# Interface replacements in an antibody Fv modelled against a DUF2623 protein

The target was a DUF2623 family protein from Burkholderiaceae, possibly one domain of a longer chain. The site was largely helical, centred on the stretch from T10 to D21, with further helical residues at R33, Y38, V44 and I48 and loop residues at Y34, K35 and E83.

Target sequence: MTQRTNMATTLFEVGFQAGLDADEAPDAFDMSRYKQHYVLGFVVGRSIVESGQRASRMAGAAMAGELGARYSLPLDLLLVELEFSLEQKEKVRSSYEKITEGAKNG

The binder was an antibody Fv, with its heavy chain (HC) and light chain (LC) each numbered sequentially. Residues without a chain label belong to the target.

Starting design: VH: EVQLQQSGGELAKPGASVKMSCKSSGYAFTDYFSHWAKQAAGAGLEWIGYIFAYDGNTAYNAAFKGKATLAADKSSSTAYMAAAALTSEDSAVYYCARITLYDQTYWGQGTTLTVSS VL: DVLMTQAPLTLPVSLGDQASISCRSSQALQYGNFGSFLEWYLQKPGQSPALLIYKASNRASGVPDRFSGSGSGTDFTLKISRVEAEDLGVYYCFQSLYTPYTFGGGTKLEIK

Computed backbone of the complex, before any changes:
């Protein structure tokens, strides 16, 4: 019988549903007030919405990378906690790095 | 032990308002959605909405927008549902619930609302 | 809104019978590795709903193994291998992926 810590699993679930339900992704300041697992869940929920809206799992992966970077989630957390294919993980990483490279240039 | 204790039954006249409560214990109230559902006599369950007490964020079933208002008080670990402009159609048992995607879902005992002229 | 259609609406049984209840959703309820966002509840007379099955096929803690859930996509089934008196009541399927969350219309399991 496997039990995750109630806090981490719960916050991911709450963030996930909030991400599914949101009209748009909030900016990084608004998101910075939430705990990391909530933010991770939110990004996953937004990725699912984007995949459905664009009819593309790769579009969802791109959004996960972009939002993950904007919200300062560790890339390793995104890649480990999300069940993406290798192709999707590559897209998450490249989209993430595009944002972090842009921040360094700006 | 996780418990959701709902307020007692309500009798109301058409046009009135009511506010019912759901006090939580045995868990961190601000870490979960508090959900509400309606069950009219002889009818099925109908989801009303949820509130996330941490930030006050809500989502509503469109059928209950304008009818139901959800609120939460972090200091007392209590969720509230108010219903306004009552009619006999609002007579039902109202449940609060902590619903998760996993095996940690709990329901309150229900609050019966009777609206009669 | 996701429409959840249950069948049958009433299921008369003798104790010891197998029972089968279907639930069909108007949209697929499966996303990635999260499984299907489909739960089954039992509401016994005079009681609150109680979770039986989550993610279409996982029994909730304390639920006897005579209950099993199956299905994916839009078609889901709850089976009771040997109905006992404590199993009588109304069964609801529930989807928790798309707001507004929606219940099926219910299936009343009752003695013939």

Every structure and effect reported here was computed, and none was measured. Each round altered the incumbent, the best design up to that point, beginning with a design that could not be placed reliably on the target.

## 1. LC L97→D

With LC L97→D, the incumbent was predicted to remain the better binder. The replacement exchanged a hydrophobic CDR-L3 side chain for a short, acidic one. Neither form had a dependable pose, so no contact could explain the decline, and the starting design was kept.

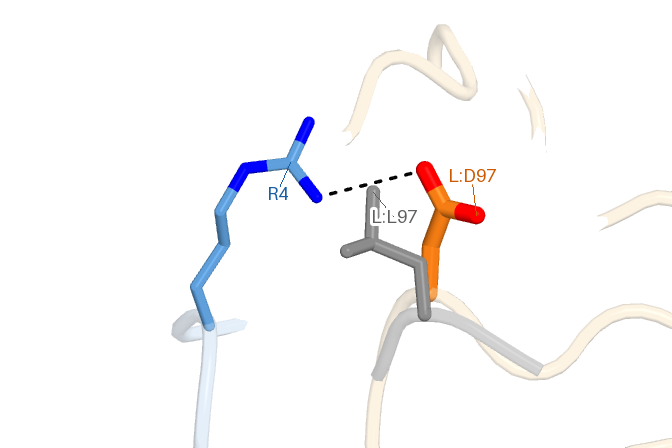
LC L97→D near target R4, with the old binder laid onto the new pose, the old side chain gray, the new one orange and the target blue. In every panel, a dashed line is a polar contact in that particular model; the text goes by what most predictions agree on, which may be fewer bonds.

## 2. HC Y50→K and LC F37→L

Against the target, the form carrying HC Y50→K and LC F37→L performed worse in the prediction. It lost aromatic rings from CDR-H2 and CDR-L1 and gained a positive charge. Placement was again uncertain before and after, leaving the cause unresolved. Both replacements were discarded.

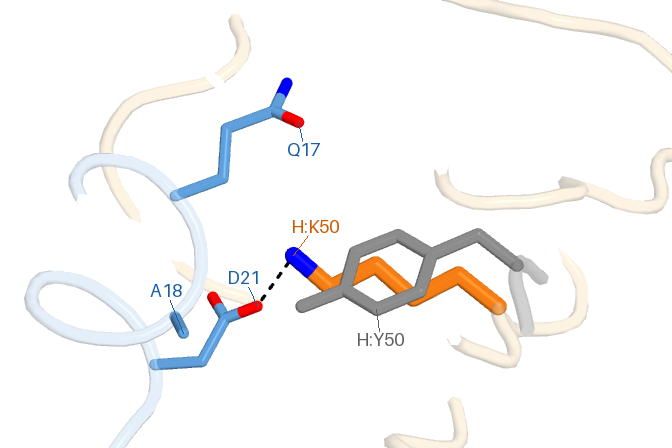
HC Y50→K with target Q17, A18 and D21.

## 3. HC Y32→L and HC N57→K

With HC Y32→L and HC N57→K in place, the binder was expected to bind better, and a credible pose emerged. HC L32 in CDR-H1 packed against T10, while HC K57 in CDR-H2 only grazed Y34. Leucine may have suited the small, partly nonpolar threonine surface, but the two contributions could not be separated. This variant became the incumbent.

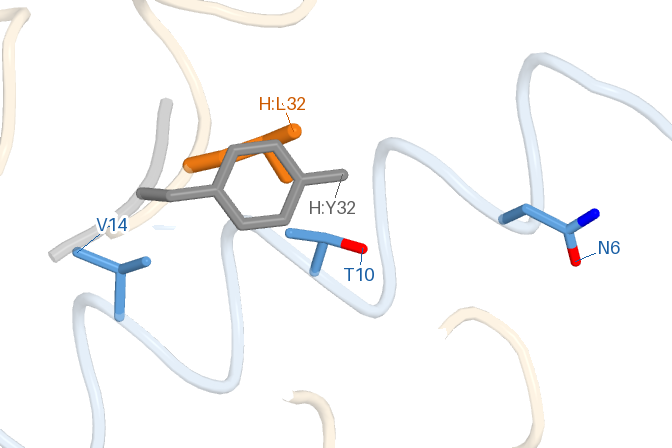
HC Y32→L with target N6, T10 and V14.

## 4. HC T100→I and LC N33→D

The pair HC T100→I and LC N33→D was classed as strongly reducing predicted affinity, and the pose became unreliable. HC T100 in CDR-H3 had lain at the edge of E13. LC N33 in CDR-L1 had packed against E83 and hydrogen-bonded to its backbone.

Aspartate lacks the donor group of asparagine and would bring negative charge beside a glutamate, while isoleucine offers E13 no polar partner. Either could have contributed, and neither was kept.

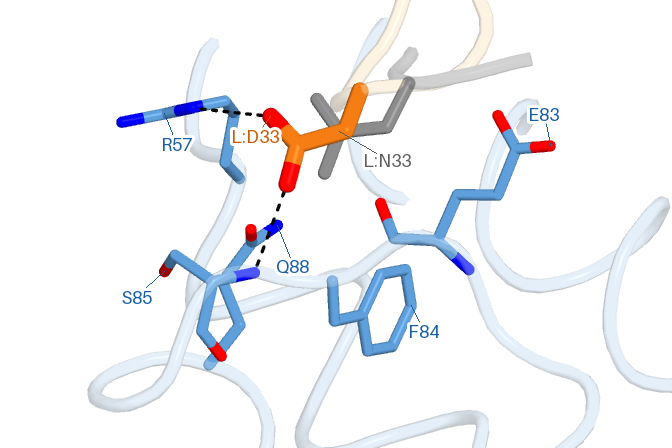
LC N33→D with target R57, E83, F84, S85 and Q88.

## 5. LC Y101→F

Predicted affinity following LC Y101→F was higher. The CDR-L3 tyrosine had both packed against Q17 and hydrogen-bonded to it, whereas phenylalanine kept only the packing. The contacts did not explain a gain, although they suggested that the ring mattered more than its hydroxyl. The replacement was carried forward.

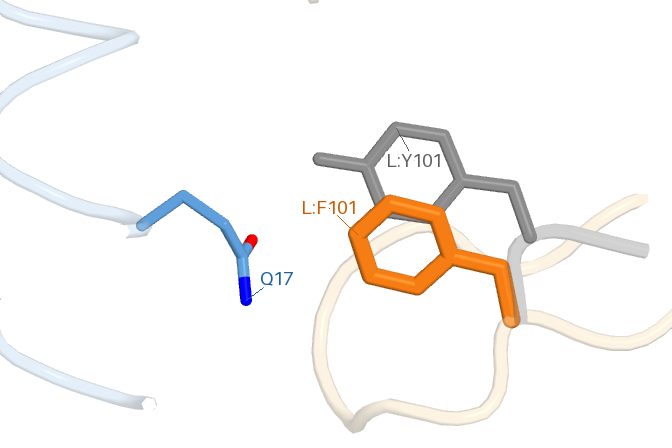
LC Y101→F with target Q17.

## 6. LC F34→Y

With LC F34→Y, the incumbent was roughly matched as a predicted binder. The CDR-L1 phenylalanine had rested against F12 and V44. Tyrosine kept F12, lost V44 and hydrogen-bonded to both the backbone and side chain of E81, while HC Q104 gained packing against N6. The new polar contacts may merely have offset the lost hydrophobic one and the cost of shedding water. The incumbent was unchanged.

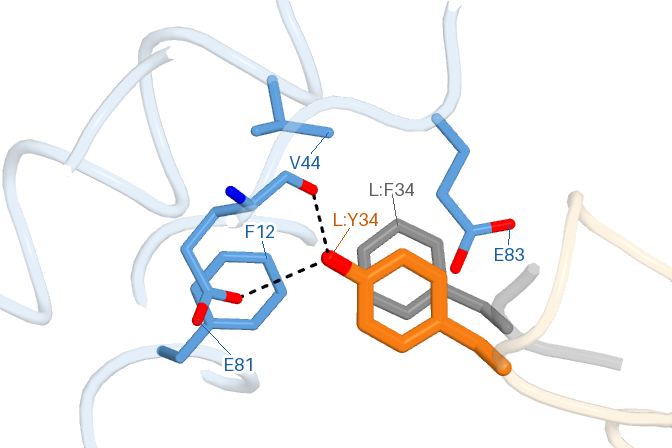
LC F34→Y with target F12, V44, E81 and E83.

## 7. HC D55→I and LC F37→Y

The form with HC D55→I and LC F37→Y performed far worse in the model and no longer had a trustworthy pose. HC D55 in CDR-H2 had packed against Y34 and formed a hydrogen bond with it, which an isoleucine side chain cannot do. LC F37 in CDR-L1 had packed against F16, a nonpolar partner that may have accommodated a hydroxyl poorly. This round could not apportion the loss, and both replacements were dropped.

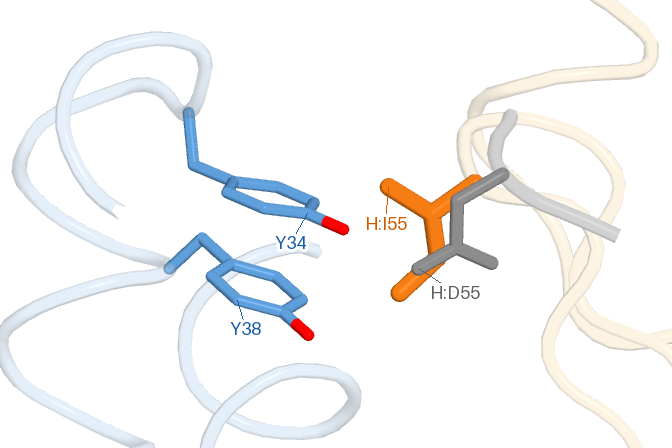
HC D55→I with target Y34 and Y38, the variant laid onto the earlier design's pose.

## 8. HC Y54→F and HC T100→S

Carrying HC Y54→F and HC T100→S, the binder was predicted to engage the target better. In CDR-H2, HC Y54 had hydrogen-bonded to the R33 backbone and packed against Y34. Phenylalanine gave up the bond but packed against both residues.

In CDR-H3, the marginal contact of HC T100 with E13 became a hydrogen bond from serine, perhaps because the unbranched side chain could orient its hydroxyl more freely. Both changes entered the incumbent, with the credit undivided.

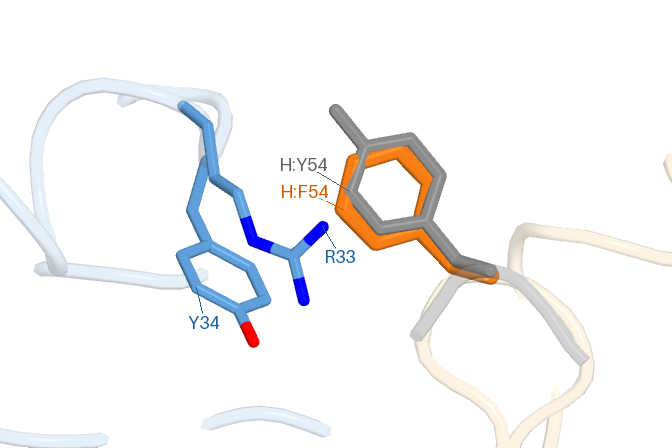
HC Y54→F with target R33 and Y34.

## 9. LC S96→D

LC S96→D was classed as affinity-reducing in the prediction. Serine and aspartate at this CDR-L3 position each made only glancing contact with Q17, so the contacts gave no explanation. An added negative charge near a helix bearing E13 and D21 was one possible cause. Serine was retained.

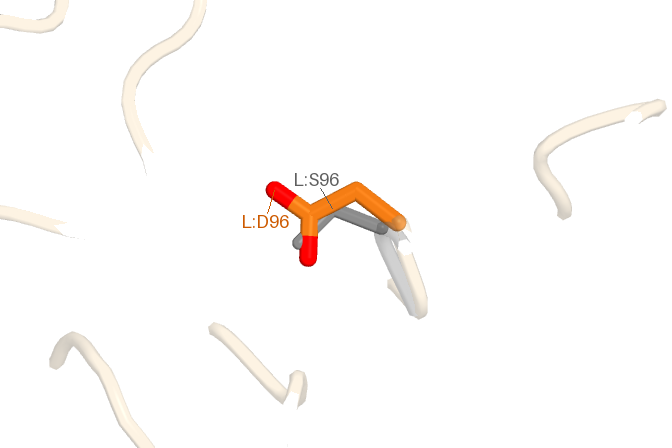
LC S96→D, with no target residue close enough to be drawn.

## 10. HC S100→T and HC Y102→F

Computed affinity following HC S100→T and HC Y102→F was lower. Restoring threonine reduced the hydrogen bond with E13 to a faint contact, while the neighbouring CDR-H3 ring packed against T9 and E13 with or without its hydroxyl. The lost bond was the more evident explanation and agreed with round 8, although neither round isolated it. The incumbent stood.

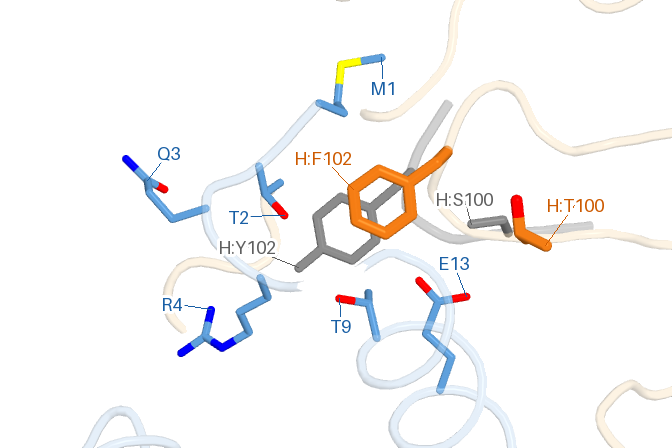
HC Y102→F and HC S100→T with target residues including T9 and E13.

## 11. HC F52→P and HC F54→H

With HC F52→P and HC F54→H, the incumbent was predicted to be the better binder by a wide margin, and the variant could not be placed reliably. HC F52 had packed against V14 and Y38, and HC F54 against R33 and Y34. Proline removed one ring and may have distorted CDR-H2, while histidine made the other smaller and more polar. Both phenylalanines were kept.

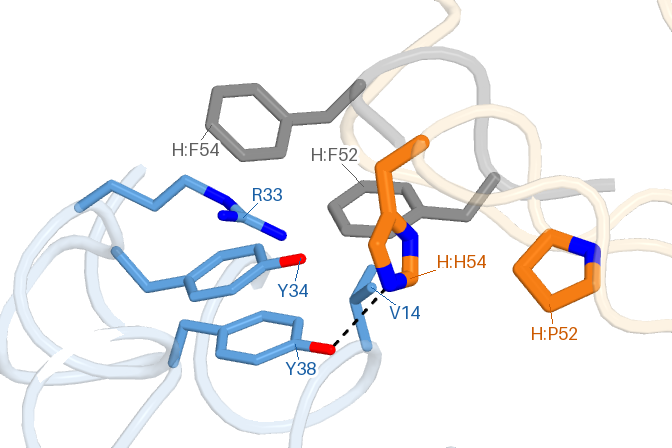
HC F54→H and HC F52→P with target V14, R33, Y34 and Y38.

## 12. LC F37→Y

The form with LC F37→Y alone performed worse than the incumbent in the model. Tyrosine still packed against F16, and LC F34 gained contact with I48, but the hydroxyl found no hydrogen-bond partner on the target. Partial burial of that group may have been the cost, and the replacement was rejected.

The milder decline suggested that HC D55→I had contributed to the collapse in round 7, although the incumbent had changed in between.

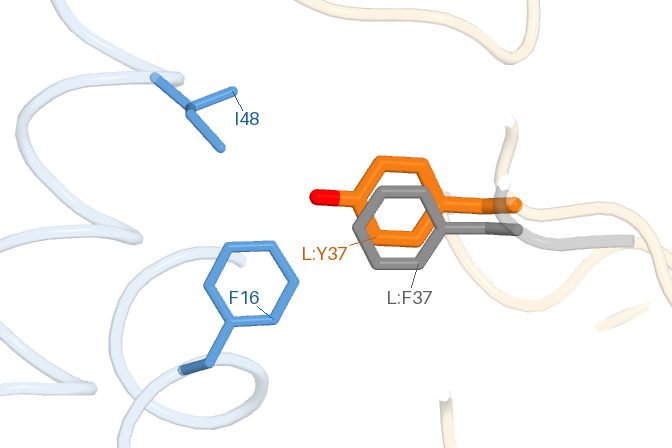
LC F37→Y with target F16 and I48.

## 13. HC L101→K

With HC L101→K in place, the binder was expected to bind more strongly. The CDR-H3 leucine had packed against E13 and hydrogen-bonded to it through the backbone. Lysine kept that bond, packed against F16 instead and added a hydrogen bond to Q17. LC L97 also gained a backbone hydrogen bond to Q17.

Lysine probably fitted because its aliphatic stem could lie against a ring while its amine reached a polar partner. It was carried forward.

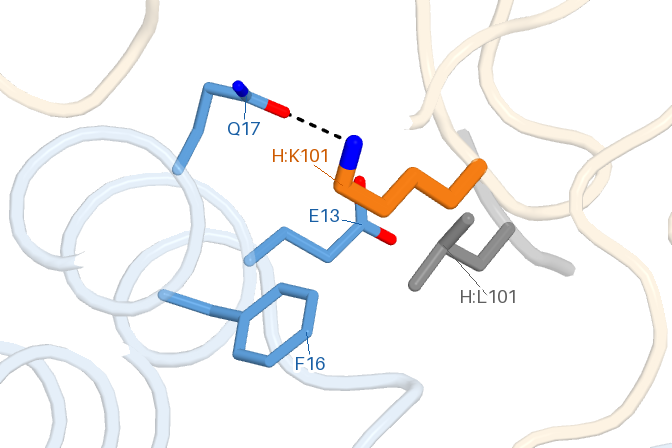
HC L101→K with target E13, F16 and Q17.

## 14. HC R98→Y and LC Y31→E

The combination of HC R98→Y and LC Y31→E was classed as sharply lowering predicted affinity, and left the pose uncertain. LC Y31 in CDR-L1 had packed against I48 and hydrogen-bonded to S51, and glutamate would be a poor substitute against the nonpolar isoleucine. HC R98 had made no persistent target contact but, at the base of CDR-H3, may have supported the loop's shape. Neither replacement was adopted.

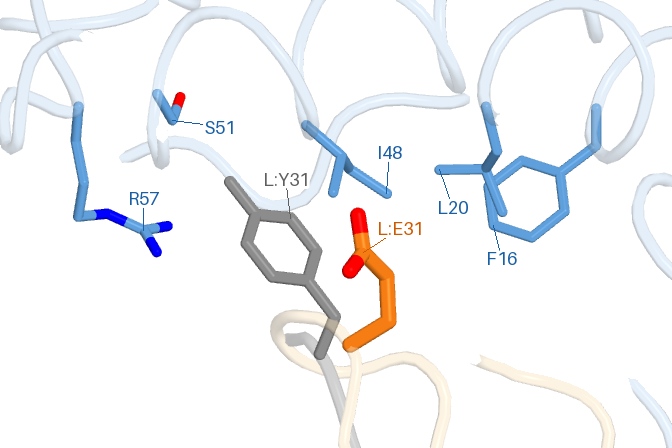
LC Y31→E with target F16, L20, I48, S51 and R57, the variant laid onto the earlier design's pose.

## 15. HC L32→H and LC Y98→F

Modelled affinity following HC L32→H and LC Y98→F was higher. Histidine packed against T10 as leucine had, and neither ring at LC position 98 in CDR-L3 made lasting contact with the target. The contacts therefore did not account for the improvement or assign it to either change. Both joined the incumbent.

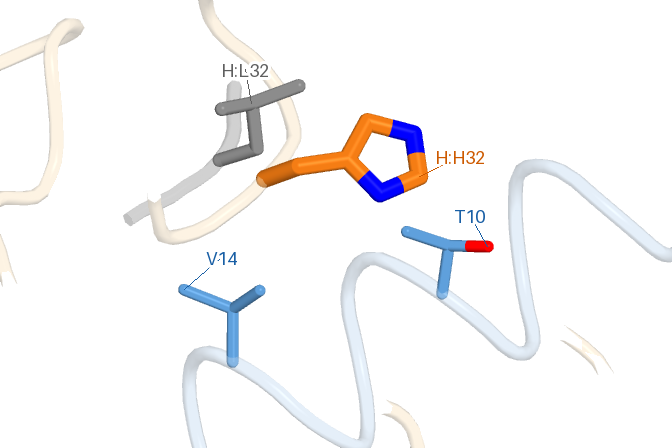
HC L32→H with target T10 and V14.

## 16. HC F52→M and HC F54→W

With HC F52→M and HC F54→W, the incumbent remained much the better predicted binder. Methionine kept the contact with V14 but lost Y38, and tryptophan kept Y34 but lost R33. As in round 11, the result suggested that this surface depended on side-chain shape, since even hydrophobic substitutes each reached only one of two partners. Both were discarded.

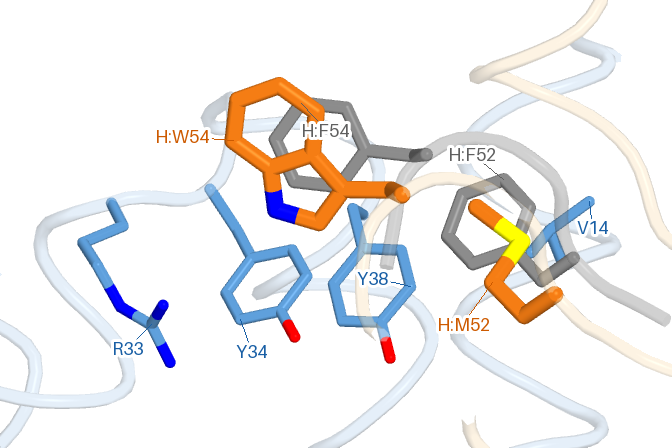
HC F52→M and HC F54→W with target V14, R33, Y34 and Y38.

## The resulting design and the target's preferences

The best design came from round 15. It had a confidently modelled interface and was predicted to bind far better than the start. It carried HC Y32→H, HC Y54→F, HC N57→K, HC T100→S, HC L101→K, LC Y98→F and LC Y101→F.

Final design: VH: EVQLQQSGGELAKPGASVKMSCKSSGYAFTDHFSHWAKQAAGAGLEWIGYIFAFDGKTAYNAAFKGKATLAADKSSSTAYMAAAALTSEDSAVYYCARISKYDQTYWGQGTTLTVSS VL: DVLMTQAPLTLPVSLGDQASISCRSSQALQYGNFGSFLEWYLQKPGQSPALLIYKASNRASGVPDRFSGSGSGTDFTLKISRVEAEDLGVYYCFQSLFTPFTFGGGTKLEIK

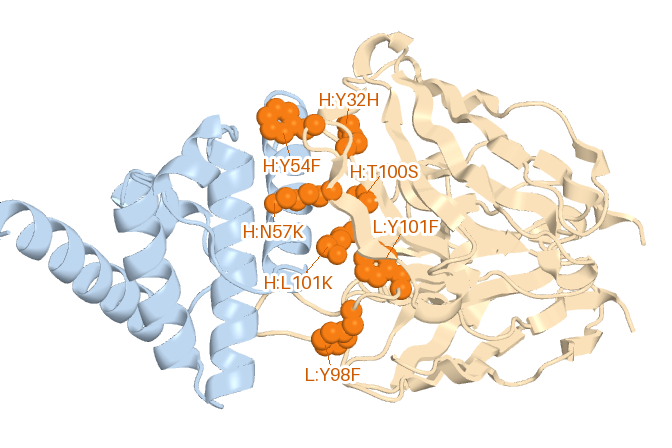
The whole final complex, with the target pale blue, the binder pale orange and side chains that differ from the start as orange spheres.

Along the central helix, the predictions favored a small hydroxyl at HC S100 for E13, a long amine-tipped side chain at HC K101 for F16 and Q17, and plain phenyl rings at LC F37 and LC F101 against F16 and Q17, respectively. HC H32 covered T10, HC Y102 lay against E13, HC F33 packed against V14 and Q17, and HC Y50 and LC T99 hydrogen-bonded to D21.

On one flank, the predictions favored phenylalanines at HC 52 and HC 54 across V14, Y38, R33 and Y34, with HC D55 bonding to Y34. An untested salt bridge also joined HC D31 to K35. On the other, they favored aromatic LC Y31 and LC F34 over the I48 and V44 patch, with tyrosine tolerated at LC 34, and a neutral donor at LC N33 for the E83 backbone.

Several of these preferences rested on paired replacements. With that limit, the predictions favored avoiding new acidic residues in the LC loops, hydroxyls on LC F37 or LC F101, branched side chains at HC 100, and reshaping of the two CDR-H2 phenylalanines.